Engineer: The target is a PilZ domain-containing protein from Gammaproteobacteria.

Target sequence: MNDFSEKRSFYRMAVNGPVKFRVNGDSAVSTGSVLNLSSSGLLIASEQEVPVNSSMTVQITPTQAITPPLTAQVEVVRNEPDSSVGNRIACRIIKLLADDEAGPGFP

Starting antibody Fv, numbered sequentially along each chain: VH: QVQLVQSGAELKKPGSSVKVSCKASGYTFTSHYINWVKQAPGQGLEWIGRINPGNGETHYNQDFKDKATLTVDKSTNTAYMELSSLRSEDTAVYYCARDRSNFLADWGQGTLVTVSS VL: DIQMTQSPSTLSASVGDRVTITCKASENVIIALSWYQQKPGKAPKLLIYGASDLHTGVPSRFSGSGSGTDFTLTISSLQPDDFATYYCGQSFYYPFTFGQGTKVEVK

Predicted starting complex, target first:
């Protein structure tokens, strides 16, 4: 992803990388990767299945330092099994979180 | 209560350098980036860069990478910005600001740097 | 770099007016958009973070909306303390960038 020959996709590619998430009310932190982030929402790949309507805290750590790390509260709107990535988890971004809003022990 | 107190106004000649300090109190200094912002007279805001006081990691606006150097002193909870090779267009008020997850929540009072011959 | 364009540049208003300021980003910044207030001789003050969340201590007459590229700051009933210059700022991409400002002045 260091080739800039397709400049229109540059900003879309800037928000890929590992994600940590915790379903609110749980103690366990799960991992995955960002498949897509846009004004319409966040799409995560993970082996962890997450029920629709779950509320989660997520932290995205970009693979390139083009964007800062991002912490957000999201709501799961769809979870679809996928043989190549485990689950495709579609989320609506509810709010971006300040440092003290992410809850104890997270990430 | 979070507080950022900056050093006083500076009058400098072209070609010289200046080091502006930003002393933090009221929070854990190493837990939040310190950002630096330029405001030239009568102008808007321009982000210079930020520093992670915990590990010294910096991110610079490319327009400032040869102008500004950001450092911290953890023992005094103080962030520094050094401006080199001063020119008249470097005349501005310079702010430090603590971010909260990339939002500039707490600001210092500003330091006027005037560059004149 | 992400260009942030505010409208209008100057706005004349009376106490009690509903004031609306817009901010447009040149690329999708999701909701990583903040609004700042600055009075002459003073540092900027954070009003809104995450496009719509009020910072601690900010009066409820201030509100923010939008996502992606189009954002709005609204003051529901302008007060004497609200005559100031307002800036939007994005923090989704490095470098962080600000709009050129909107001066709200007495009519």
């Amino acid at each position: 992803m260091n080739d800039f020959s397709e400049k229109r996709s540059f900003y879309r590619m800037a928000v890929n990388g590992p994600v940590k998430f915790r379903v609110n009310g749980d103690s366990a932190v799960s991992t995955g990767s960002v498949l897509n982030l846009s004004s319409s929402g966040l799409l995560i790949a993970s082996e962890q299945e997450v029920p629709v309507n779950s509320s989660m805290t997520v932290q995205i750590t970009p693979t390139q330092a083009i964007t800062p790390p991002l912490t957000a509260q999201v709501e799961v709107v769809r979870n679809e099994p996928d043989s190549s990535v485990g689950n495709r988890i579609a989320c609506r971004i509810i709010k971006l979180l300040a440092d003290d809003e992410a809850g104890p022990g997270f990430p | 209560q979070v507080q950022l107190v900056q050093s006083g106004a500076e009058l400098k000649k072209p070609g010289s350098s200046v080091k502006v300090s930003c002393k933090a109190s009221g929070y854990t200094f190493t837990s939040h980036y310190i950002n630096w912002v330029k405001q030239a007279p009568g102008q808007g805001l321009e982000w210079i860069g930020r520093i992670n006081p915990g590990n010294g990691e910096t991110h610079y606006n490319q327009d400032f990478k040869d102008k500004a150097t950001l450092t911290v002193d953890k023992s005094t909870n103080t962030a520094y910005m050094e401006l080199s090779s001063l020119r008249s267009e470097d005349t501005a008020v310079y702010y430090c600001a603590r971010d909260r997850s990339n939002f500039l929540a707490d600001w210092g009072q500003g330091t006027l740097v005037t560059v004149s011959s | 770099d992400i260009q942030m364009t505010q409208s209008p540049s100057t706005l004349s208003a009376s106490v009690g007016d509903r004031v609306t300021i817009t901010c447009k980003a040149s690329e999708n910044v999701i909701i990583a958009l903040s609004w700042y207030q600055q009075k002459p001789g003073k540092a900027p003050k954070l009003l809104i973070y995450g496009a719509s969340d009020l910072h601690t201590g900010v009066p409820s007459r201030f509100s923010g909306s939008g996502s992606g590229t189009d954002f709005t700051l609204t003051i529901s009933s302008l007060q004497p303390d609200d005559f100031a210059t307002y800036y939007c700022g994005q923090s989704f991409y490095y470098p962080f960038t600000f709009g050129q400002g909107t001066k709200v002045e007495v009519k």

Analyst: All structures and outcomes here are model predictions, with no experimental test behind them.

Engineer: What happens with H:R50S+H:S101R+H:N102L?

Analyst: It ranks far worse. H:R101 forms a salt bridge with target D99 but gives up serine's hydrogen bonds to the L97 and D99 backbone. H:L102 adds nonpolar contacts while losing the bond to the P69 backbone, and H:S50 drops a marginal contact. The lost backbone bonds may outweigh the gains.

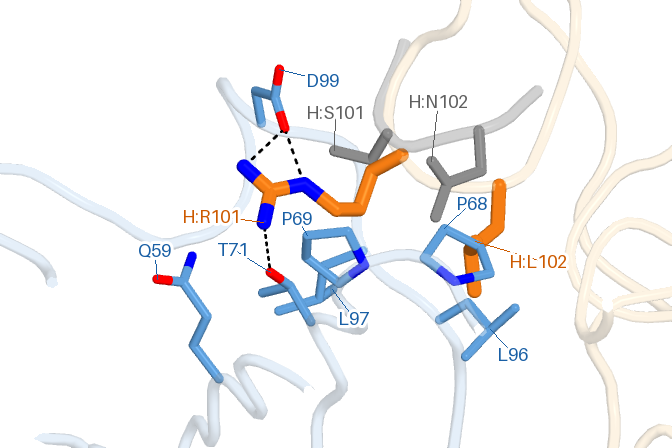
H:S101R and H:N102L near target P69, L97 and D99, with old side chains gray, new ones orange and target residues blue. In every panel, a dashed line is a polar contact in that particular model; the text counts only contacts that most of the models share.

Engineer: How does L:G50N+L:Y93F+L:F96L fare?

Analyst: The calculation disfavors it. L:N50 gains a hydrogen bond to the backbone of target L96, but L:F93 lacks the hydroxyl that bonded to the Y11 backbone. L:L96 also loses the contact that phenylalanine made with P68, plausibly a cost because aromatic rings pack well against proline.

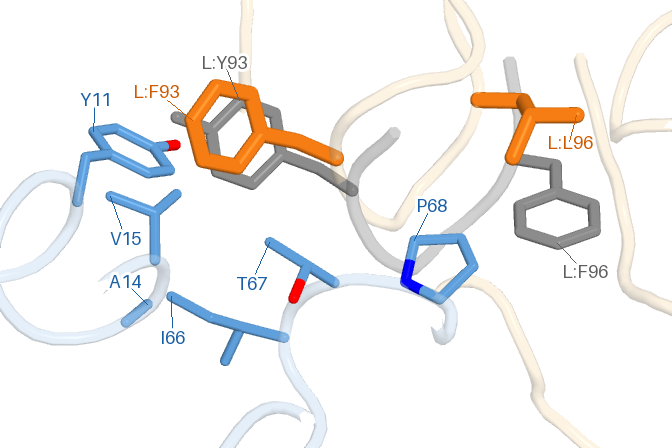
L:Y93F and L:F96L with target Y11, V15, T67 and P68.

Engineer: And H:S101L+L:Y93W+L:F96A?

Analyst: This ranks far worse, and no reliable complex is predicted. It enlarges two interface side chains and removes the ring beside target P68, but without a dependable structure the cause stays open.

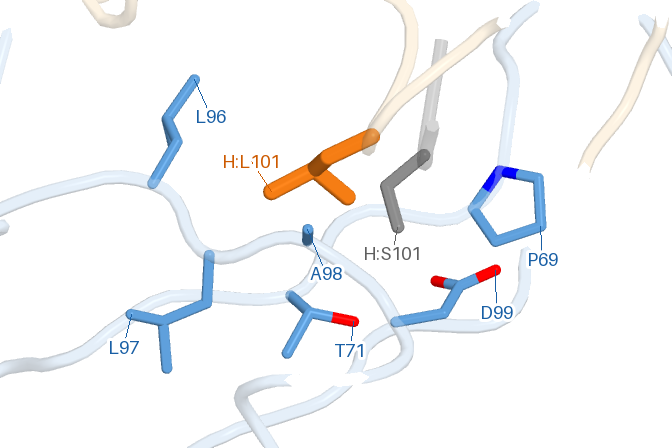
H:S101L beside target L97, A98 and D99.

Engineer: What about H:D99L+H:F103M+L:F92M?

Analyst: That combination is computed to be unfavorable. In CDR-H3, H:M103 loses phenylalanine's contact with target L96, while H:L99 only grazes P68. In CDR-L3, L:M92 keeps L37 but loses V15. Flexible methionines may cover these hydrophobic spots less well than rings, and H:S101 also loses its bonds to target D99.

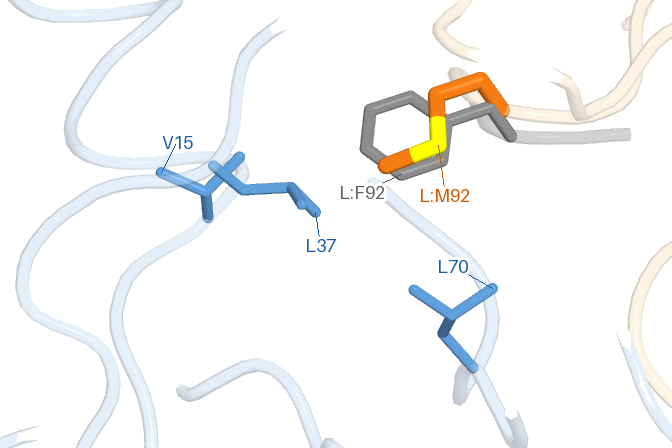
L:F92M with target V15, L37 and L70.

Engineer: Where does L:I30L+L:Y94H land?

Analyst: It ranks far worse, with no trustworthy binding geometry. In the current lead, L:I30 rests against target L37, S38 and L70, while L:Y94 covers I66, T67 and P68. Altered branching or a smaller, more polar ring could disturb that fit.

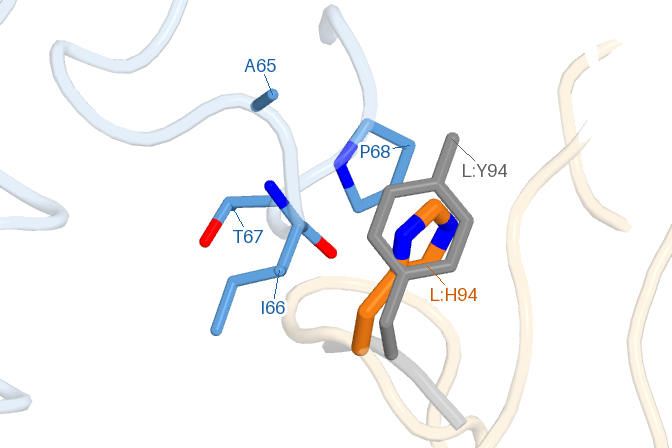
L:Y94H near target I66, T67 and P68.

Engineer: What does L:Y93H do?

Analyst: It ranks better and becomes the current lead. Tyrosine reached target Y11, whereas histidine gives that up and hydrogen-bonds to T67, which it still lies against. The neighboring L:F92 gains contact with L70. With only one mutation, the credit is clear, and the likely reason is that a compact polar ring suits the threonine.

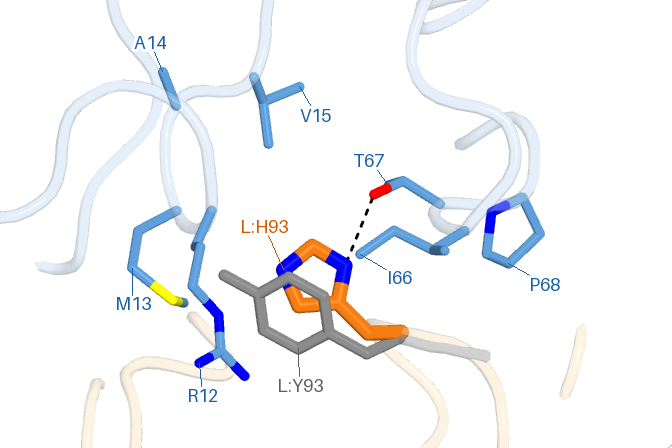
L:Y93H with target V15, I66, T67 and P68.

Engineer: How about H:R100Y+L:I31L+L:D53Y?

Analyst: The calculation strongly disfavors it. H:Y100 trades a salt bridge with target D100 for a hydrogen bond to E101. L:L31 keeps I93 but loses K95 and L96. L:Y53 leaves K95 and bonds to the backbone of I93 and I94, apparently too little to offset the lost charge pairing and packing.

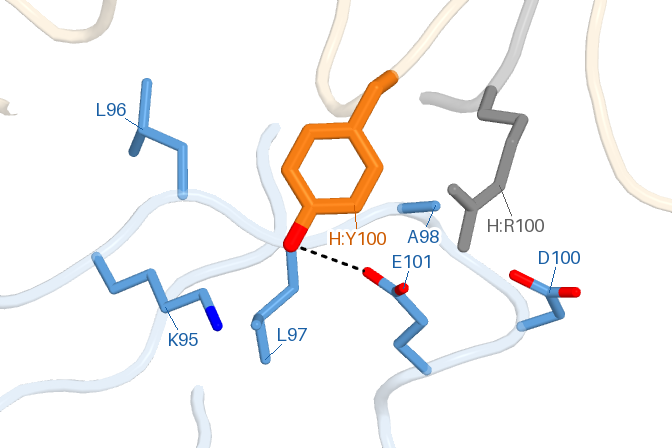
H:R100Y near target A98, D100 and E101.

Engineer: And L:F92H+L:H93S?

Analyst: The pair ranks far worse and yields no credible pose. L:F92 had covered target V15, L37 and L70, a nonpolar patch that probably suits histidine poorly. Serine also removes the ring that met T67, so either mutation could be responsible.

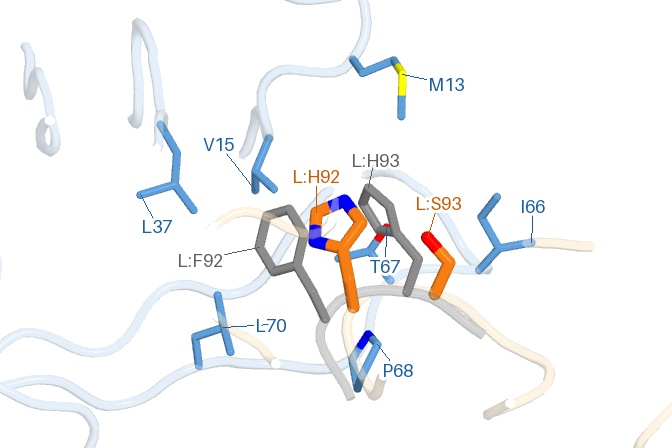
L:F92H and L:H93S with target V15, L37, T67 and L70.

Engineer: What comes of H:R100V+H:S101Y+L:I31M?

Analyst: It is computed to be very unfavorable. H:V100 cannot keep the salt bridge to target D100, H:Y101 replaces serine's hydrogen bonds with packing along T71 and L97 to D99, and L:M31 loses K95. Extra nonpolar contact seems a poor substitute along this acidic stretch.

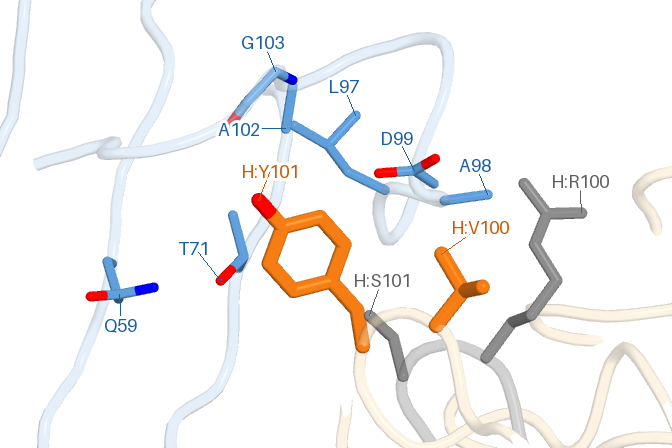
H:S101Y and H:R100V near target T71, L97, A98 and D99.

Engineer: How does H:S101G+L:Y49R compare?

Analyst: The calculation favors it, so both mutations join the current lead. At framework position L:49, arginine turns a glancing contact into a salt bridge with target E101, and H:R100 now pairs with E101 too. H:G101 gives up serine's hydrogen bonds, so those are not essential. Bulk may instead have been the trouble with earlier replacements there, though glycine's contribution can't be separated from arginine's.

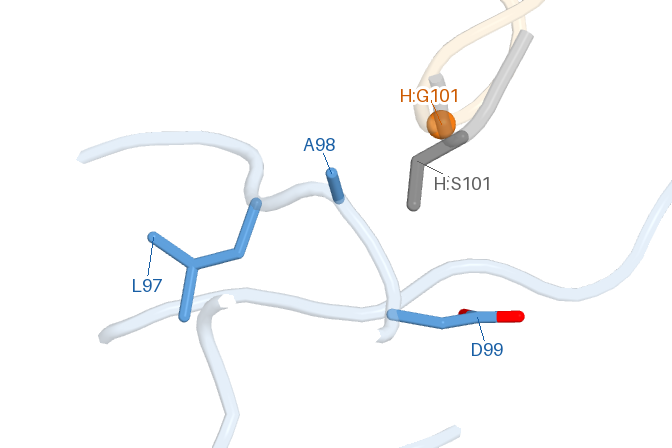
H:S101G beside target L97, A98 and D99.

Engineer: What about H:F103S+L:R49G+L:D53N?

Analyst: That ranks far worse. H:S103 loses the hydrophobic contact with target L96, L:G49 loses the E101 salt bridge, and neutral L:N53 only brushes K95, where aspartate had packed. All three loosen contact with one target segment, which probably explains the drop.

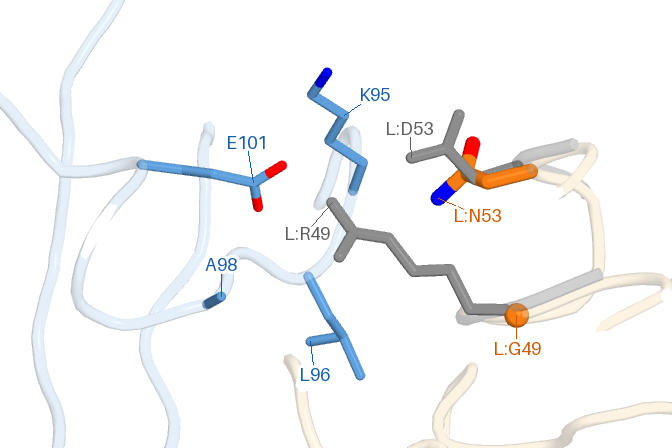
L:D53N and L:R49G with target K95, L96 and E101.

Engineer: And H:R100S+L:N28L+L:F92L?

Analyst: This set is disfavored. H:S100 forfeits the salt bridges to target D100 and E101, and L:L92 retains L70 but loses V15 and L37. L:L28 adds S38 to its contact with S39, seemingly little compensation.

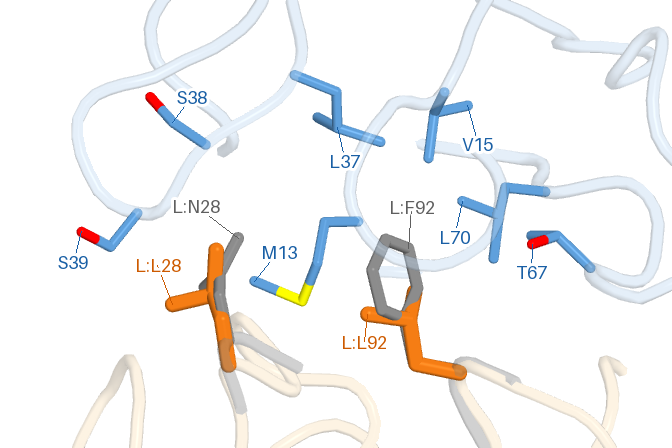
L:F92L and L:N28L near target V15, L37, S38, S39 and L70.

Engineer: What is the result for L:I30V+L:D53E+L:Y94F?

Analyst: It is computed to be favorable, and all three carry forward. L:V30 keeps target L37 but drops S38, and L:E53 sits more loosely against K95. L:F94 preserves the packing with I66 and P68 and the backbone bond to I66, so the hydroxyl looks dispensable. Elsewhere, H:R100 gains a backbone bond with target D99 and H:F103 shifts from L96 to A98, while H:D99 comes close to the like-charged target D99. These mixed changes don't clearly explain the gain.

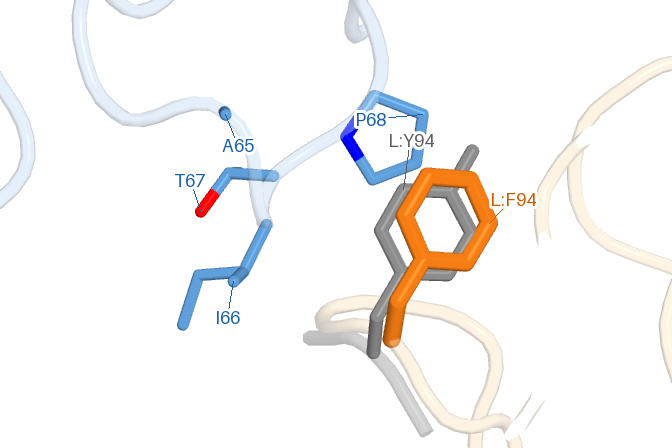
L:Y94F with target I66, T67 and P68.

Engineer: How does H:H32N+H:F103D+L:H93T do?

Analyst: It ranks far worse. H:D103 loses target A98 and brings negative charge toward an acidic region, while H:R100 loses its bridge to D100. L:T93 exchanges the T67 contacts for a bond to the I66 backbone. Position H:32 is peripheral before and after, so the other two mutations are likelier causes.

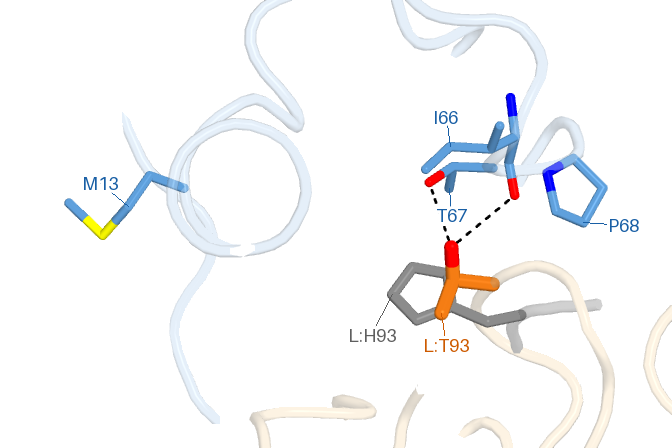
L:H93T near target I66, T67 and P68.

Engineer: And L:F92M+L:H93Y?

Analyst: The calculation disfavors it. L:M92 holds only target L70, where phenylalanine also reached V15, L37 and T67. L:Y93 regains Y11 but loses the hydrogen bond to T67, consistent with the earlier preference for histidine.

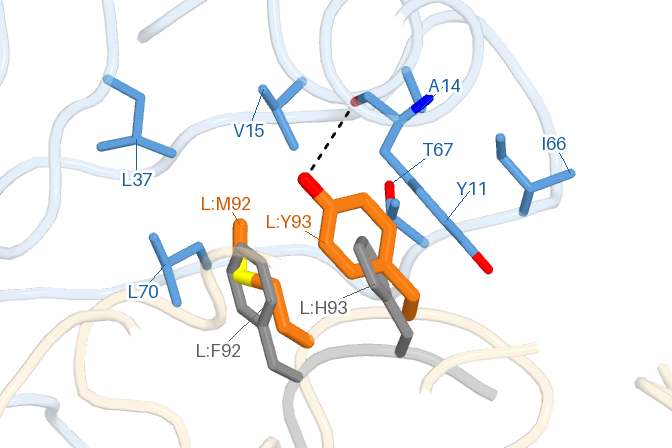
L:H93Y and L:F92M with target Y11, V15, L37, T67 and L70.

Engineer: Which design comes out best overall?

Analyst: The one carrying H:S101G+L:I30V+L:Y49R+L:D53E+L:Y93H+L:Y94F. It ranks far better than the start, and its interface is predicted with confidence.

Final sequence: VH: QVQLVQSGAELKKPGSSVKVSCKASGYTFTSHYINWVKQAPGQGLEWIGRINPGNGETHYNQDFKDKATLTVDKSTNTAYMELSSLRSEDTAVYYCARDRGNFLADWGQGTLVTVSS VL: DIQMTQSPSTLSASVGDRVTITCKASENVVIALSWYQQKPGKAPKLLIRGASELHTGVPSRFSGSGSGTDFTLTISSLQPDDFATYYCGQSFHFPFTFGQGTKVEVK

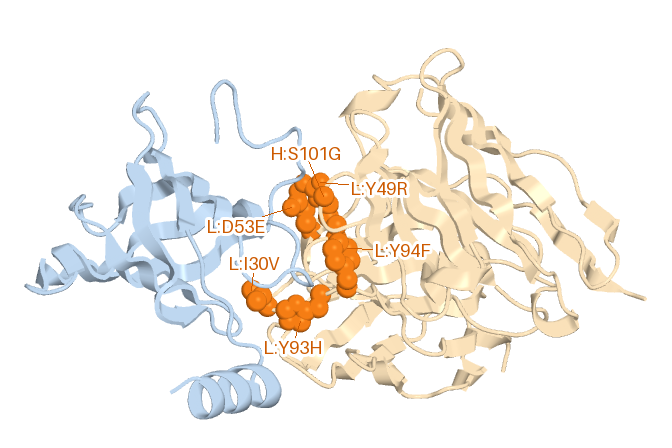
The whole final complex, with the target pale blue, the binder pale orange and side chains that differ from the start as orange spheres.

Engineer: What does this target want from a binder?

Analyst: The predictions favor nonpolar cover for its hydrophobic surfaces and positive charge for its acidic loop. That means phenylalanine at L:92 over target V15, L37 and L70, and aromatic rings at L:94 and L:96 against P68. Branched L:V30 meets target L37, L:I31 meets I93, K95 and L96, and H:F103 rests on A98. Histidine at L:93 supplies a hydrogen bond to T67, the only benefit shown by a lone mutation. Arginine at H:100 pairs with target D100 and E101, and arginine at L:49 also pairs with E101, while H:101 is best kept small.

The calculations argue against bulk at H:101, removing either arginine, or replacing the rings at L:92, L:96 and H:103 with smaller or more polar side chains. Those changes all came with other mutations, so each warning is an inference from the pattern.